# Design review: a nanobody against DNA protection during starvation protein

The target was DNA protection during starvation protein from Alphaproteobacteria.

Target sequence: MAVALKGLTDNARKTSISELNARLADSIALALAVKQAHWNVKGRNFIAVHELFDALHNNLRADIDIFAERVQQLDGVAVGTAEKVAQGSTLKEYPTDLTKAEDHIRALCERYRDHGEKLRAAIDATDEAGDADTVDIFTAASRSVDKDLWFMESHLE

Starting nanobody, numbered sequentially along the chain: QVQLQESGGGLVQPGGSLRLSCAASGFTSSFFLSSWVRQAPGEGREWVSSILESSDDTYYADSVKGRFTIARDNVKNTLYLLMDSLKSDDTAVYYCARMAKTGGGRVDFYWGQGTQVTVSS

This is the structural model for those sequences.
């Protein structure tokens, strides 16, 4: 049974579903990249980095749920299967041969920067289409990603 | 409101010692990872030390091993950095950074304002 939100044009609804599913795919791919880093990081001096990666993953998982739930509220289909994420994510493939914490953090920071840029573009697209509630969702995710990126960068430099 | 406040910085001669403190106020949840990070003039931030709150396991950057000690006082909710055998290279603003779970299960990172440490003769 579909739950449609009154006060949105059909164009705004479709634009928001498209942007949410695009950023959902990116967020899932990034969450897997963070877990890849979490599982494979080496070095006793960086055990705190292992816990940092778990915290980053937890924050991405929260965004994933929010994006998927908003798609459902807009009477869309949230798309998060592994095959569709691999096809739809815009993020650069995460290397599977890294071990040093510094290398993992740099690789994650690169992808977090790209994700943050895509989130800001999604803010603009949904704002132009007239869906203020989805704008708010992306703005919150953008701030969360920027804060996490800033924290990671502080552990490199 | 949740706040982290560093103190204990200052001017010290090479070979001297300082103890930095980071007091937490306004918290309703426990920290689980706590760190010191420093930033020298014109440079990026450098991780110095961390402590896992559940195990008291400690970790140090190679540049400070054997000279610095991270500790905490869970009664006062205060994080410490004991700095011995200070060198001119240790001159920086020192920040505490602590992770805590917030409402809704999210993890959030808190930073203090920093305290200046200057090592010069």
């Amino acid at each position: 049974m579909a739950v449609a939100l009154k006060g949105l044009t059909d164009n705004a609804r479709k634009t928001s579903i498209s942007e949410l599913n695009a950023r959902l795919a990116d967020s899932i791919a990034l969450a897997l990249a963070v877990k890849q880093a979490h599982w494979n990081v080496k070095g006793r001096n960086f055990i705190a980095v292992h816990e940092l990666f778990d915290a980053l993953h937890n924050n991405l998982r929260a965004d994933i749920d929010i994006f998927a739930e908003r798609v459902q509220q807009l009477d869309g289909v949230a798309v998060g299967t592994a095959e569709k994420v691999a096809q739809g994510s815009t993020l650069k493939e995460y290397p599977t041969d890294l071990t040093k914490a510094e290398d993992h953090i740099r690789a994650l920071c690169e992808r977090y920067r790209d994700h943050g840029e895509k989130l800001r573009a999604a803010i603009d697209a949904t704002d132009e289409a007239g869906d203020a509630d989805t704008v708010d969702i992306f703005t919150a995710a953008s701030r969360s990603v920027d804060k996490d990126l800033w924290f990671m960068e502080s552990h490199l430099e | 409101q949740v706040q982290l406040q560093e103190s204990g910085g200052g001017l010290v001669q090479p070979g001297g010692s300082l103890r930095l403190s980071c007091a937490a106020s306004g918290f309703t949840s426990s920290f689980f990872l706590s760190s010191w990070v420093r930033q020298a003039p014109g440079e990026g931030r450098e991780w110095v030390s961390s402590i896992l709150e559940s195990s008291d396991d400690t970790y140090y950057a190679d540049s400070v091993k054997g000279r610095f000690t991270i500790a905490r006082d869970n009664v006062k909710n205060t994080l410490y950095l004991l700095m011995d055998s200070l060198k001119s290279d240790d001159t920086a603003v020192y920040y505490c950074a602590r992770m805590a779970k917030t409402g809704g299960g999210r993890v959030d990172f808190y930073w203090g304002q920093g305290t200046q440490v200057t090592v010069s003769s």

All structures and binding effects described here were computed rather than measured.

## CDR1 and CDR2 around target Glu51

The first mutant carried Leu33→Phe in the binder's CDR1 and Gly103→Ser in CDR3, and predicted binding improved over the starting design. Leu33 had rested against target Ala48; Phe33 kept that contact and also reached target Glu51. The broader ring plausibly covered more of the helix, while position 103 made no lasting contact in either form, but neither mutation was tested alone. This mutant became the parent sequence.

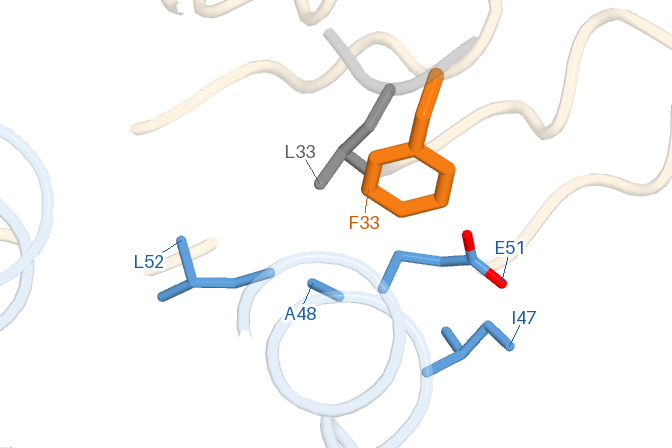
Leu33→Phe beside target Ile47, Ala48, Glu51 and Leu52, with the old side chain gray, the new one orange and target residues blue. Each close-up shows one of several predicted models, with close polar atoms joined by dashes; the text goes by what most predictions agree on, which may be fewer bonds.

With Leu52→Arg and Ser54→Asp in CDR2 and Gly104→Asn in CDR3, modelled binding moved upward from the parent sequence. The binder's Leu52 had no stable contact in that parent, whereas Arg52 lay against target Glu51 and formed a salt bridge with it. A long, positive side chain suits an exposed carboxylate, making this the likeliest source of the gain, since positions 54 and 104 stayed off the target. All three mutations were carried forward.

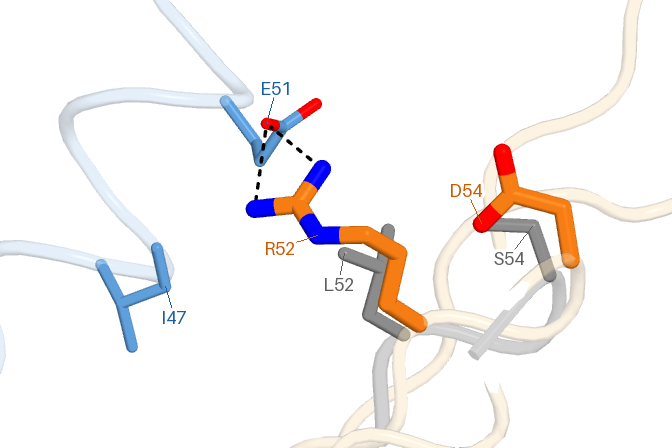
Leu52→Arg and Ser54→Asp, with target Ile47 and Glu51.

The affinity of the mutant with Asp56→Gly and Asp57→Thr in CDR2 and Thr102→Leu in CDR3 was estimated to be close to that of the parent sequence. None of these positions engaged the target before or after, which fits the result. Binder Asp108 gained packing against target Lys147 without evident benefit, and the parent stayed.

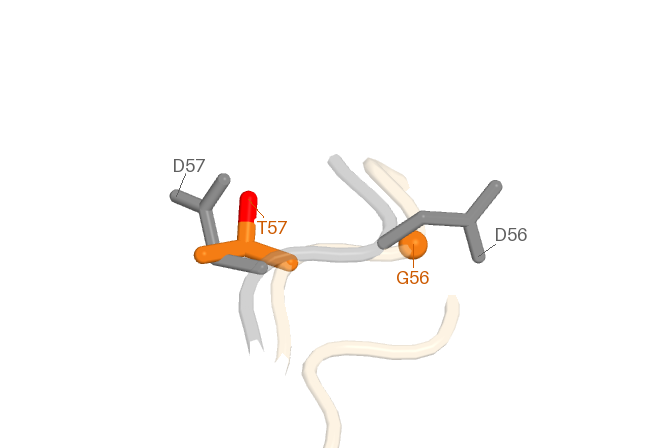
Asp56→Gly and Asp57→Thr, with no target residue near enough to draw.

## CDR3 against the target helices

Together, Phe32→Met in CDR1, Arg52→Ser in CDR2, and Val107→Glu and Phe109→Met in CDR3 appeared to impair predicted binding severely. Phe109 had nestled among target Leu52, Ala55, Leu56 and Phe151; Met109 touched only target Phe151 and His155. Ser52 gave up the salt bridge to target Glu51, and Met32 lost a glancing contact with that residue. Binder Met99 also came off target Leu52, and binder Trp111 off target Ser154. Glu107 added a hydrogen bond to target Asn58, but the lost packing and charge pairing probably outweighed it. Nothing was kept.

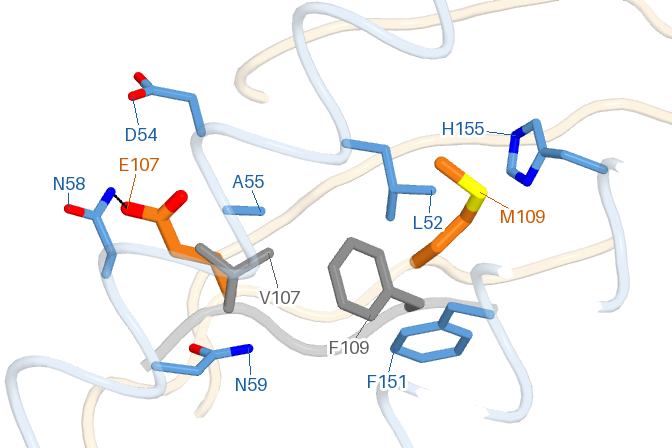
Phe109→Met and Val107→Glu, with target Leu52, Asp54, Ala55, Asn58, Asn59, Phe151 and His155.

The CDR3 mutant with Arg106→His, Phe109→Leu and Tyr110→Phe looked like a far worse binder than the parent sequence in the prediction, and was dropped. Arg106 had formed a salt bridge with target Asp63, hydrogen-bonded to target Ser144 and the Asn59 backbone, and leaned on target Ala62. The shorter, mostly neutral histidine merely rested on target Asn59. Leu109 retained only target Phe151, position 110 lost its faint touch there, and binder Trp111 parted from target Trp150 and Phe151. Both the polar and hydrophobic holds of the loop seemed to suffer.

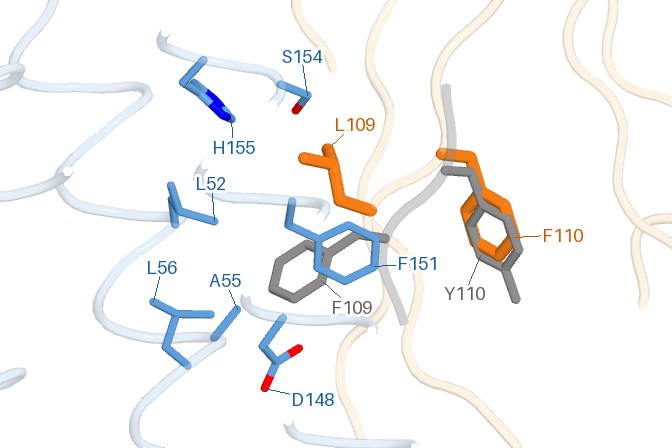
Phe109→Leu and Tyr110→Phe, with target Leu52, Ala55, Leu56, Asp148, Phe151, Ser154 and His155.

## The loop edges and the patch around target Ile47 and Ala48

After Thr28→Ile in CDR1 and Asp57→Thr in CDR2, predicted binding was essentially unchanged. Neither the old nor the new residues held a contact with the target, so the added hydrophobicity and the removed charge presumably had little to act on. The parent sequence was retained.

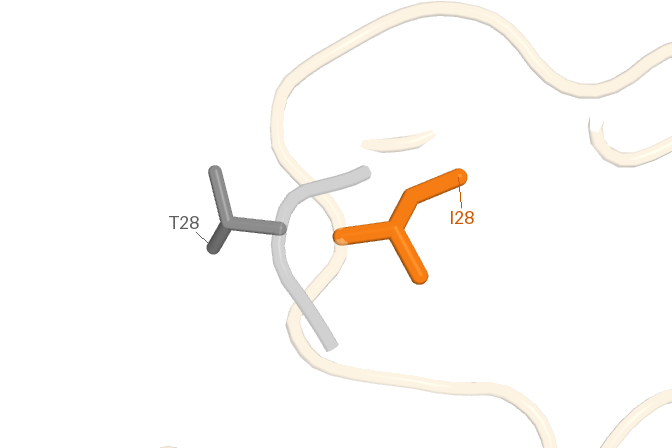
Thr28→Ile, with no target residue close enough to show.

With Ser35→Thr in CDR1, Tyr59→His in CDR2 and Gly105→Asn in CDR3, modelled binding moved sharply downward from the parent sequence. The contacts did not explain this: position 35 still grazed target Ala48, His59 still lay on target Ile47, and the backbone at 105 still hydrogen-bonded to target Asn58. Glycine may allow a loop shape that asparagine strains, but that remained conjecture. The mutant was set aside.

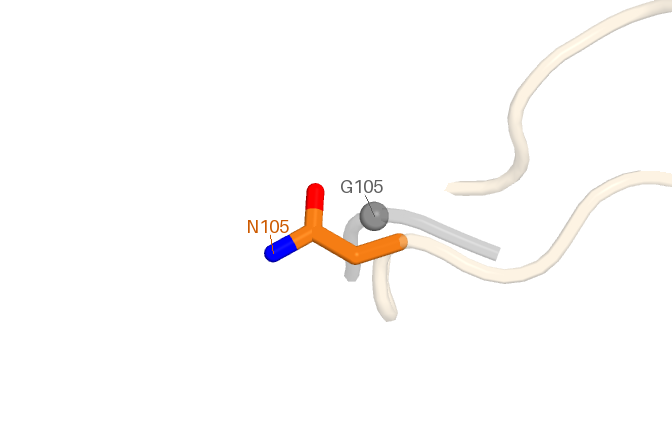
Gly105→Asn, with no target residue within drawing range.

Affinity with the binder mutations Ser35→Thr, Ser50→Asp, Arg52→Lys and Arg106→Tyr was estimated to be lower than that of the parent sequence, which stayed. Tyr106 spread over target Asn59, Ala62, Asp63 and Ser144, but offered Asp63 a hydrogen bond in place of a salt bridge. Lys52 kept the charge pair with target Glu51 without arginine's packing. Asp50 in CDR2 settled onto target Ala48 as Thr35 left it, and binder Phe33 lost target Ile47. Replacing the arginines was a plausible cost, though not an isolated one.

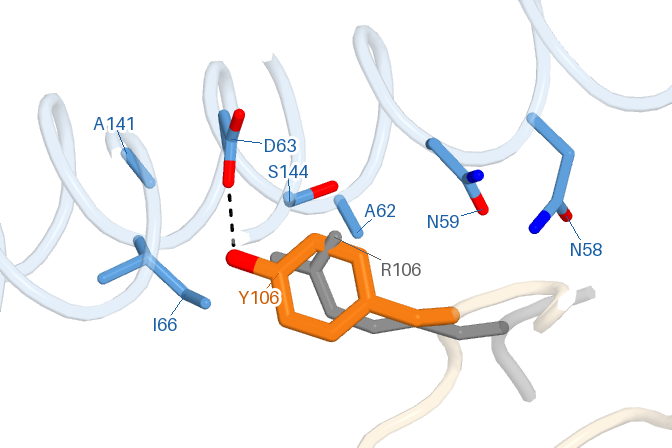
Arg106→Tyr, with target Asn58, Asn59, Ala62, Asp63, Ile66, Ala141 and Ser144.

Combining Phe33→Ile, Ser50→His, Asp108→Trp and Tyr110→Leu across the three CDRs appeared to weaken computed binding. Ile33 kept target Glu51 but lost Ile47 and Ala48. His50 took up that patch, while the binder's framework Trp47 slipped off target Ile47. Trp108 lay against target Lys147 but could not pair with its charge as aspartate had, and position 110 still only brushed target Phe151. The new packing apparently did not repay the losses, and the mutations were discarded.

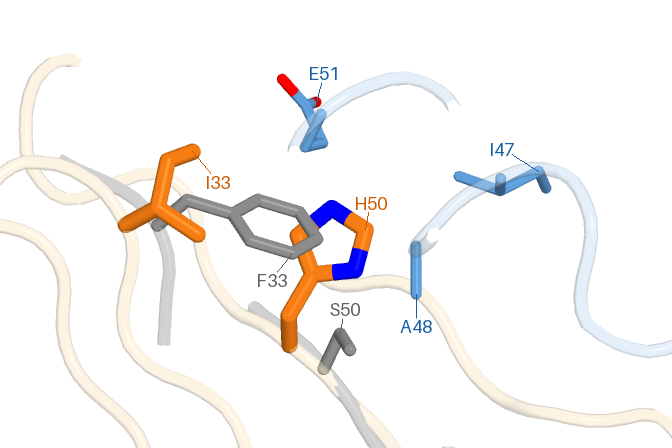
Phe33→Ile and Ser50→His, with target Ile47, Ala48 and Glu51.

## The surface around target Leu52, Phe151 and His155

The mutant with Arg52→Asn in CDR2 and Met99→Phe in CDR3 looked like a worse binder than the parent sequence in the model, and was not kept. Met99 had lain on target Glu51 and Leu52; Phe99 instead met target Leu52, Ala55 and Phe151, reasonable company for a ring. However, the short, neutral Asn52 lost target Glu51, and binder Gln39 lost a hydrogen bond to the backbone of target Glu157. The missing salt bridge may have masked whatever Phe99 offered.

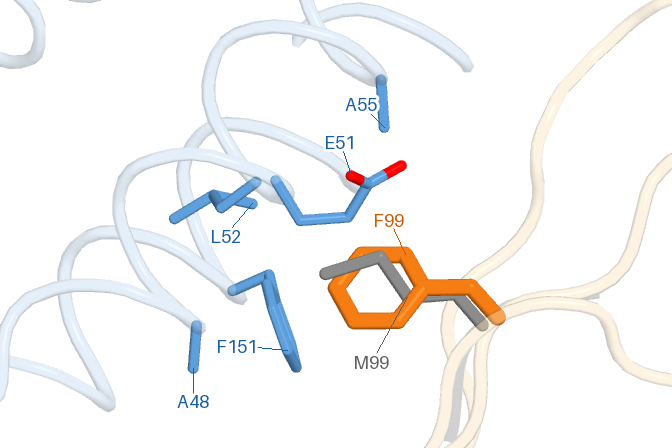
Met99→Phe, with target Ala48, Glu51, Leu52, Ala55 and Phe151.

After Arg52→Asn, Asp56→Gly and Asp57→Ser in CDR2 and Met99→Trp in CDR3, predicted binding was reduced. Trp99 reached the same target residues as Phe99 had, the Arg52 salt bridge and Gln39 hydrogen bond were again lost, and positions 56 and 57 stayed clear. The binder also shifted: its Phe32 gained target Ala55 and its Ser50 hydrogen-bonded to target Glu51, while its Phe33 left target Ile47 and Ala48. The bulky indole may have forced that movement. The parent sequence stood.

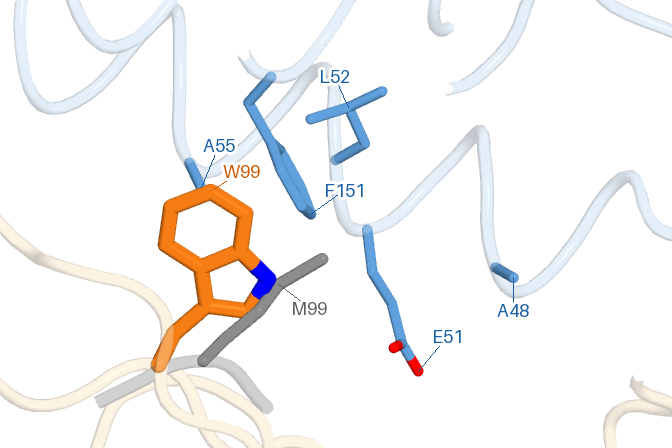
Met99→Trp, with target Ala48, Glu51, Leu52, Ala55 and Phe151.

With Ser35→Tyr in CDR1, Asp56→Gly in CDR2, and Lys101→Tyr and Thr102→Leu in CDR3, modelled binding moved upward. Ser35 had scarcely reached target Ala48; Tyr35 packed against it and was long enough to hydrogen-bond to target His155. Binder Trp111 also gained His155, and the backbone of binder Phe109 hydrogen-bonded to target Lys147. The other mutated positions made no steady contact, and Gly56 and Leu102 had appeared in a neutral mutant, so Tyr35 was the likeliest contributor, though unproven. All four mutations entered the parent sequence.

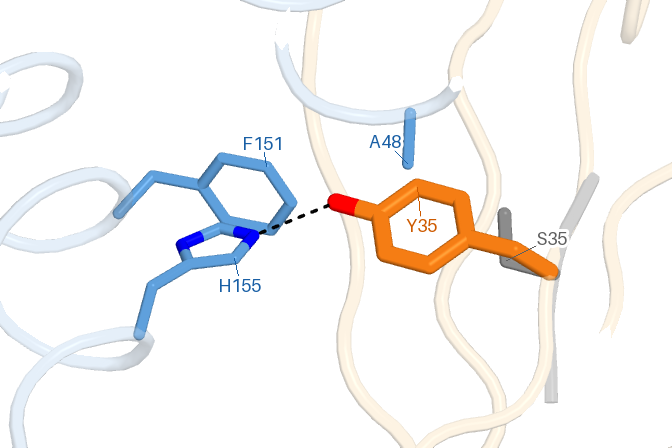
Ser35→Tyr, with target Ala48, Phe151 and His155.

## CDR3 and CDR1 across the helical face

The affinity of the CDR3 mutant with Arg106→His and Phe109→Leu was estimated to be far below that of the new parent sequence, and it was dropped. His106 again touched only target Asn59, forfeiting the salt bridge and hydrogen bonds. Leu109 kept only target Phe151, and binder Trp111 again lost target Trp150 and Phe151. The pair thus caused a large loss without Tyr110→Phe, although the share of each remained unknown.

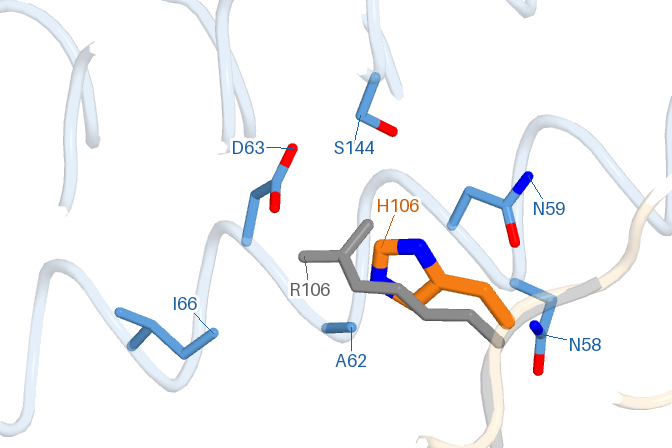
Arg106→His, with target Asn58, Asn59, Ala62, Asp63, Ile66 and Ser144.

Phe33→Trp with Tyr35→Thr, both in CDR1, appeared to impair predicted binding. Trp33 covered target Ile47, Ala48 and Glu51 just as phenylalanine had, but the short Thr35 reached neither target Ala48 nor His155. The contacts that binder Phe109 and Trp111 had gained alongside Tyr35 disappeared, and binder Arg52 stopped packing on target Glu51, although binder Trp47 picked up Ala48. This pattern suggested that Tyr35 helped seat its neighbours. The parent sequence was kept.

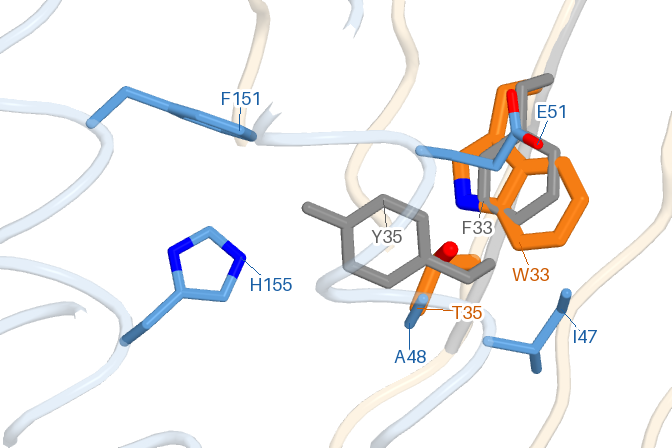
Phe33→Trp and Tyr35→Thr, with target Ile47, Ala48, Glu51, Phe151 and His155.

The mutant with Tyr35→Asn, Arg52→His, Met99→Lys and Asp108→Glu looked, by computation, like a much poorer binder than the parent sequence, and was rejected. It could not be placed reliably on the target, so its contacts were unknown. The replaced residues had engaged target Ala48, His155, Glu51, Leu52 and Lys147. Disturbing them together, while putting a charge beside the target's hydrophobic Leu52, may have been too much.

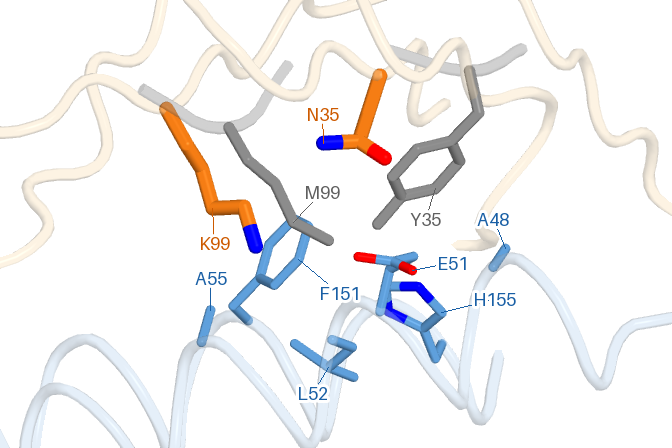
Met99→Lys and Tyr35→Asn, with target Ala48, Glu51, Leu52, Ala55, Phe151 and His155.

After Met99→Gly and Asp108→Thr in CDR3, predicted binding fell below that of the parent sequence. Glycine had no side chain to lay on target Glu51 and Leu52, and neutral Thr108 only skimmed target Lys147, where a salt bridge had been. Binder Phe109 also lost target Leu56 and its backbone hydrogen bond to Lys147, suggesting a looser loop. Neither mutation was adopted.

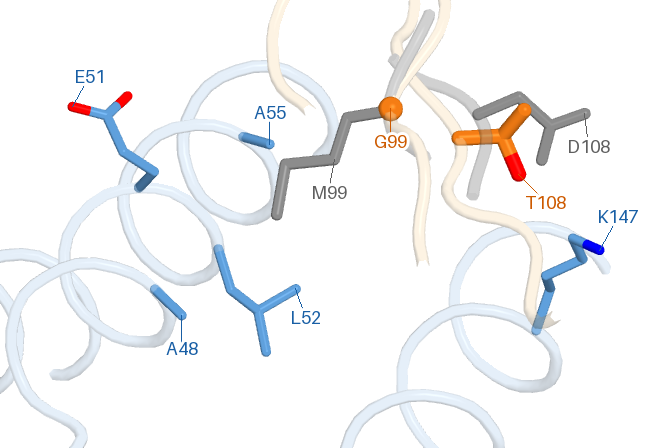
Met99→Gly and Asp108→Thr, with target Ala48, Glu51, Leu52, Ala55 and Lys147.

## The whole interface

The best design carried Leu33→Phe, Ser35→Tyr, Leu52→Arg, Ser54→Asp, Asp56→Gly, Lys101→Tyr, Thr102→Leu, Gly103→Ser and Gly104→Asn. It was predicted to bind far better than the starting nanobody, with a confidently modelled interface.

Final sequence: QVQLQESGGGLVQPGGSLRLSCAASGFTSSFFFSYWVRQAPGEGREWVSSIREDSGDTYYADSVKGRFTIARDNVKNTLYLLMDSLKSDDTAVYYCARMAYLSNGRVDFYWGQGTQVTVSS

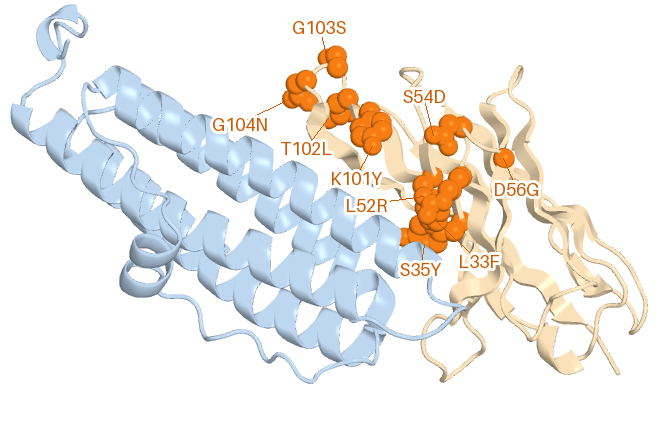
The final complex, with the target pale blue, the binder pale orange and side chains that differ from the start as orange spheres.

The predictions favored a CDR3 that combined hydrophobic packing with matched charges. Binder Phe109 filled the patch of target Leu52, Ala55, Leu56 and Phe151, flanked by the binder's nonpolar Met99, Val107 and framework Trp111. Binder Arg106 and Asp108 paired with target Asp63 and Lys147. In the other loops, they favored phenylalanine at 33 over target Ile47, Ala48 and Glu51, tyrosine at 35 reaching target His155, and arginine at 52 facing target Glu51.

They disfavored mutants that replaced the ring at 109 with an aliphatic chain, removed the charge at 52, 106 or 108, or shortened Tyr35. No mutant replacing binder Met99 helped, and binder Tyr59 and Gly105 warranted caution, whereas positions 28, 56, 57 and 102 seemed tolerant. Because every mutant combined mutations, these preferences for individual positions remained inferences.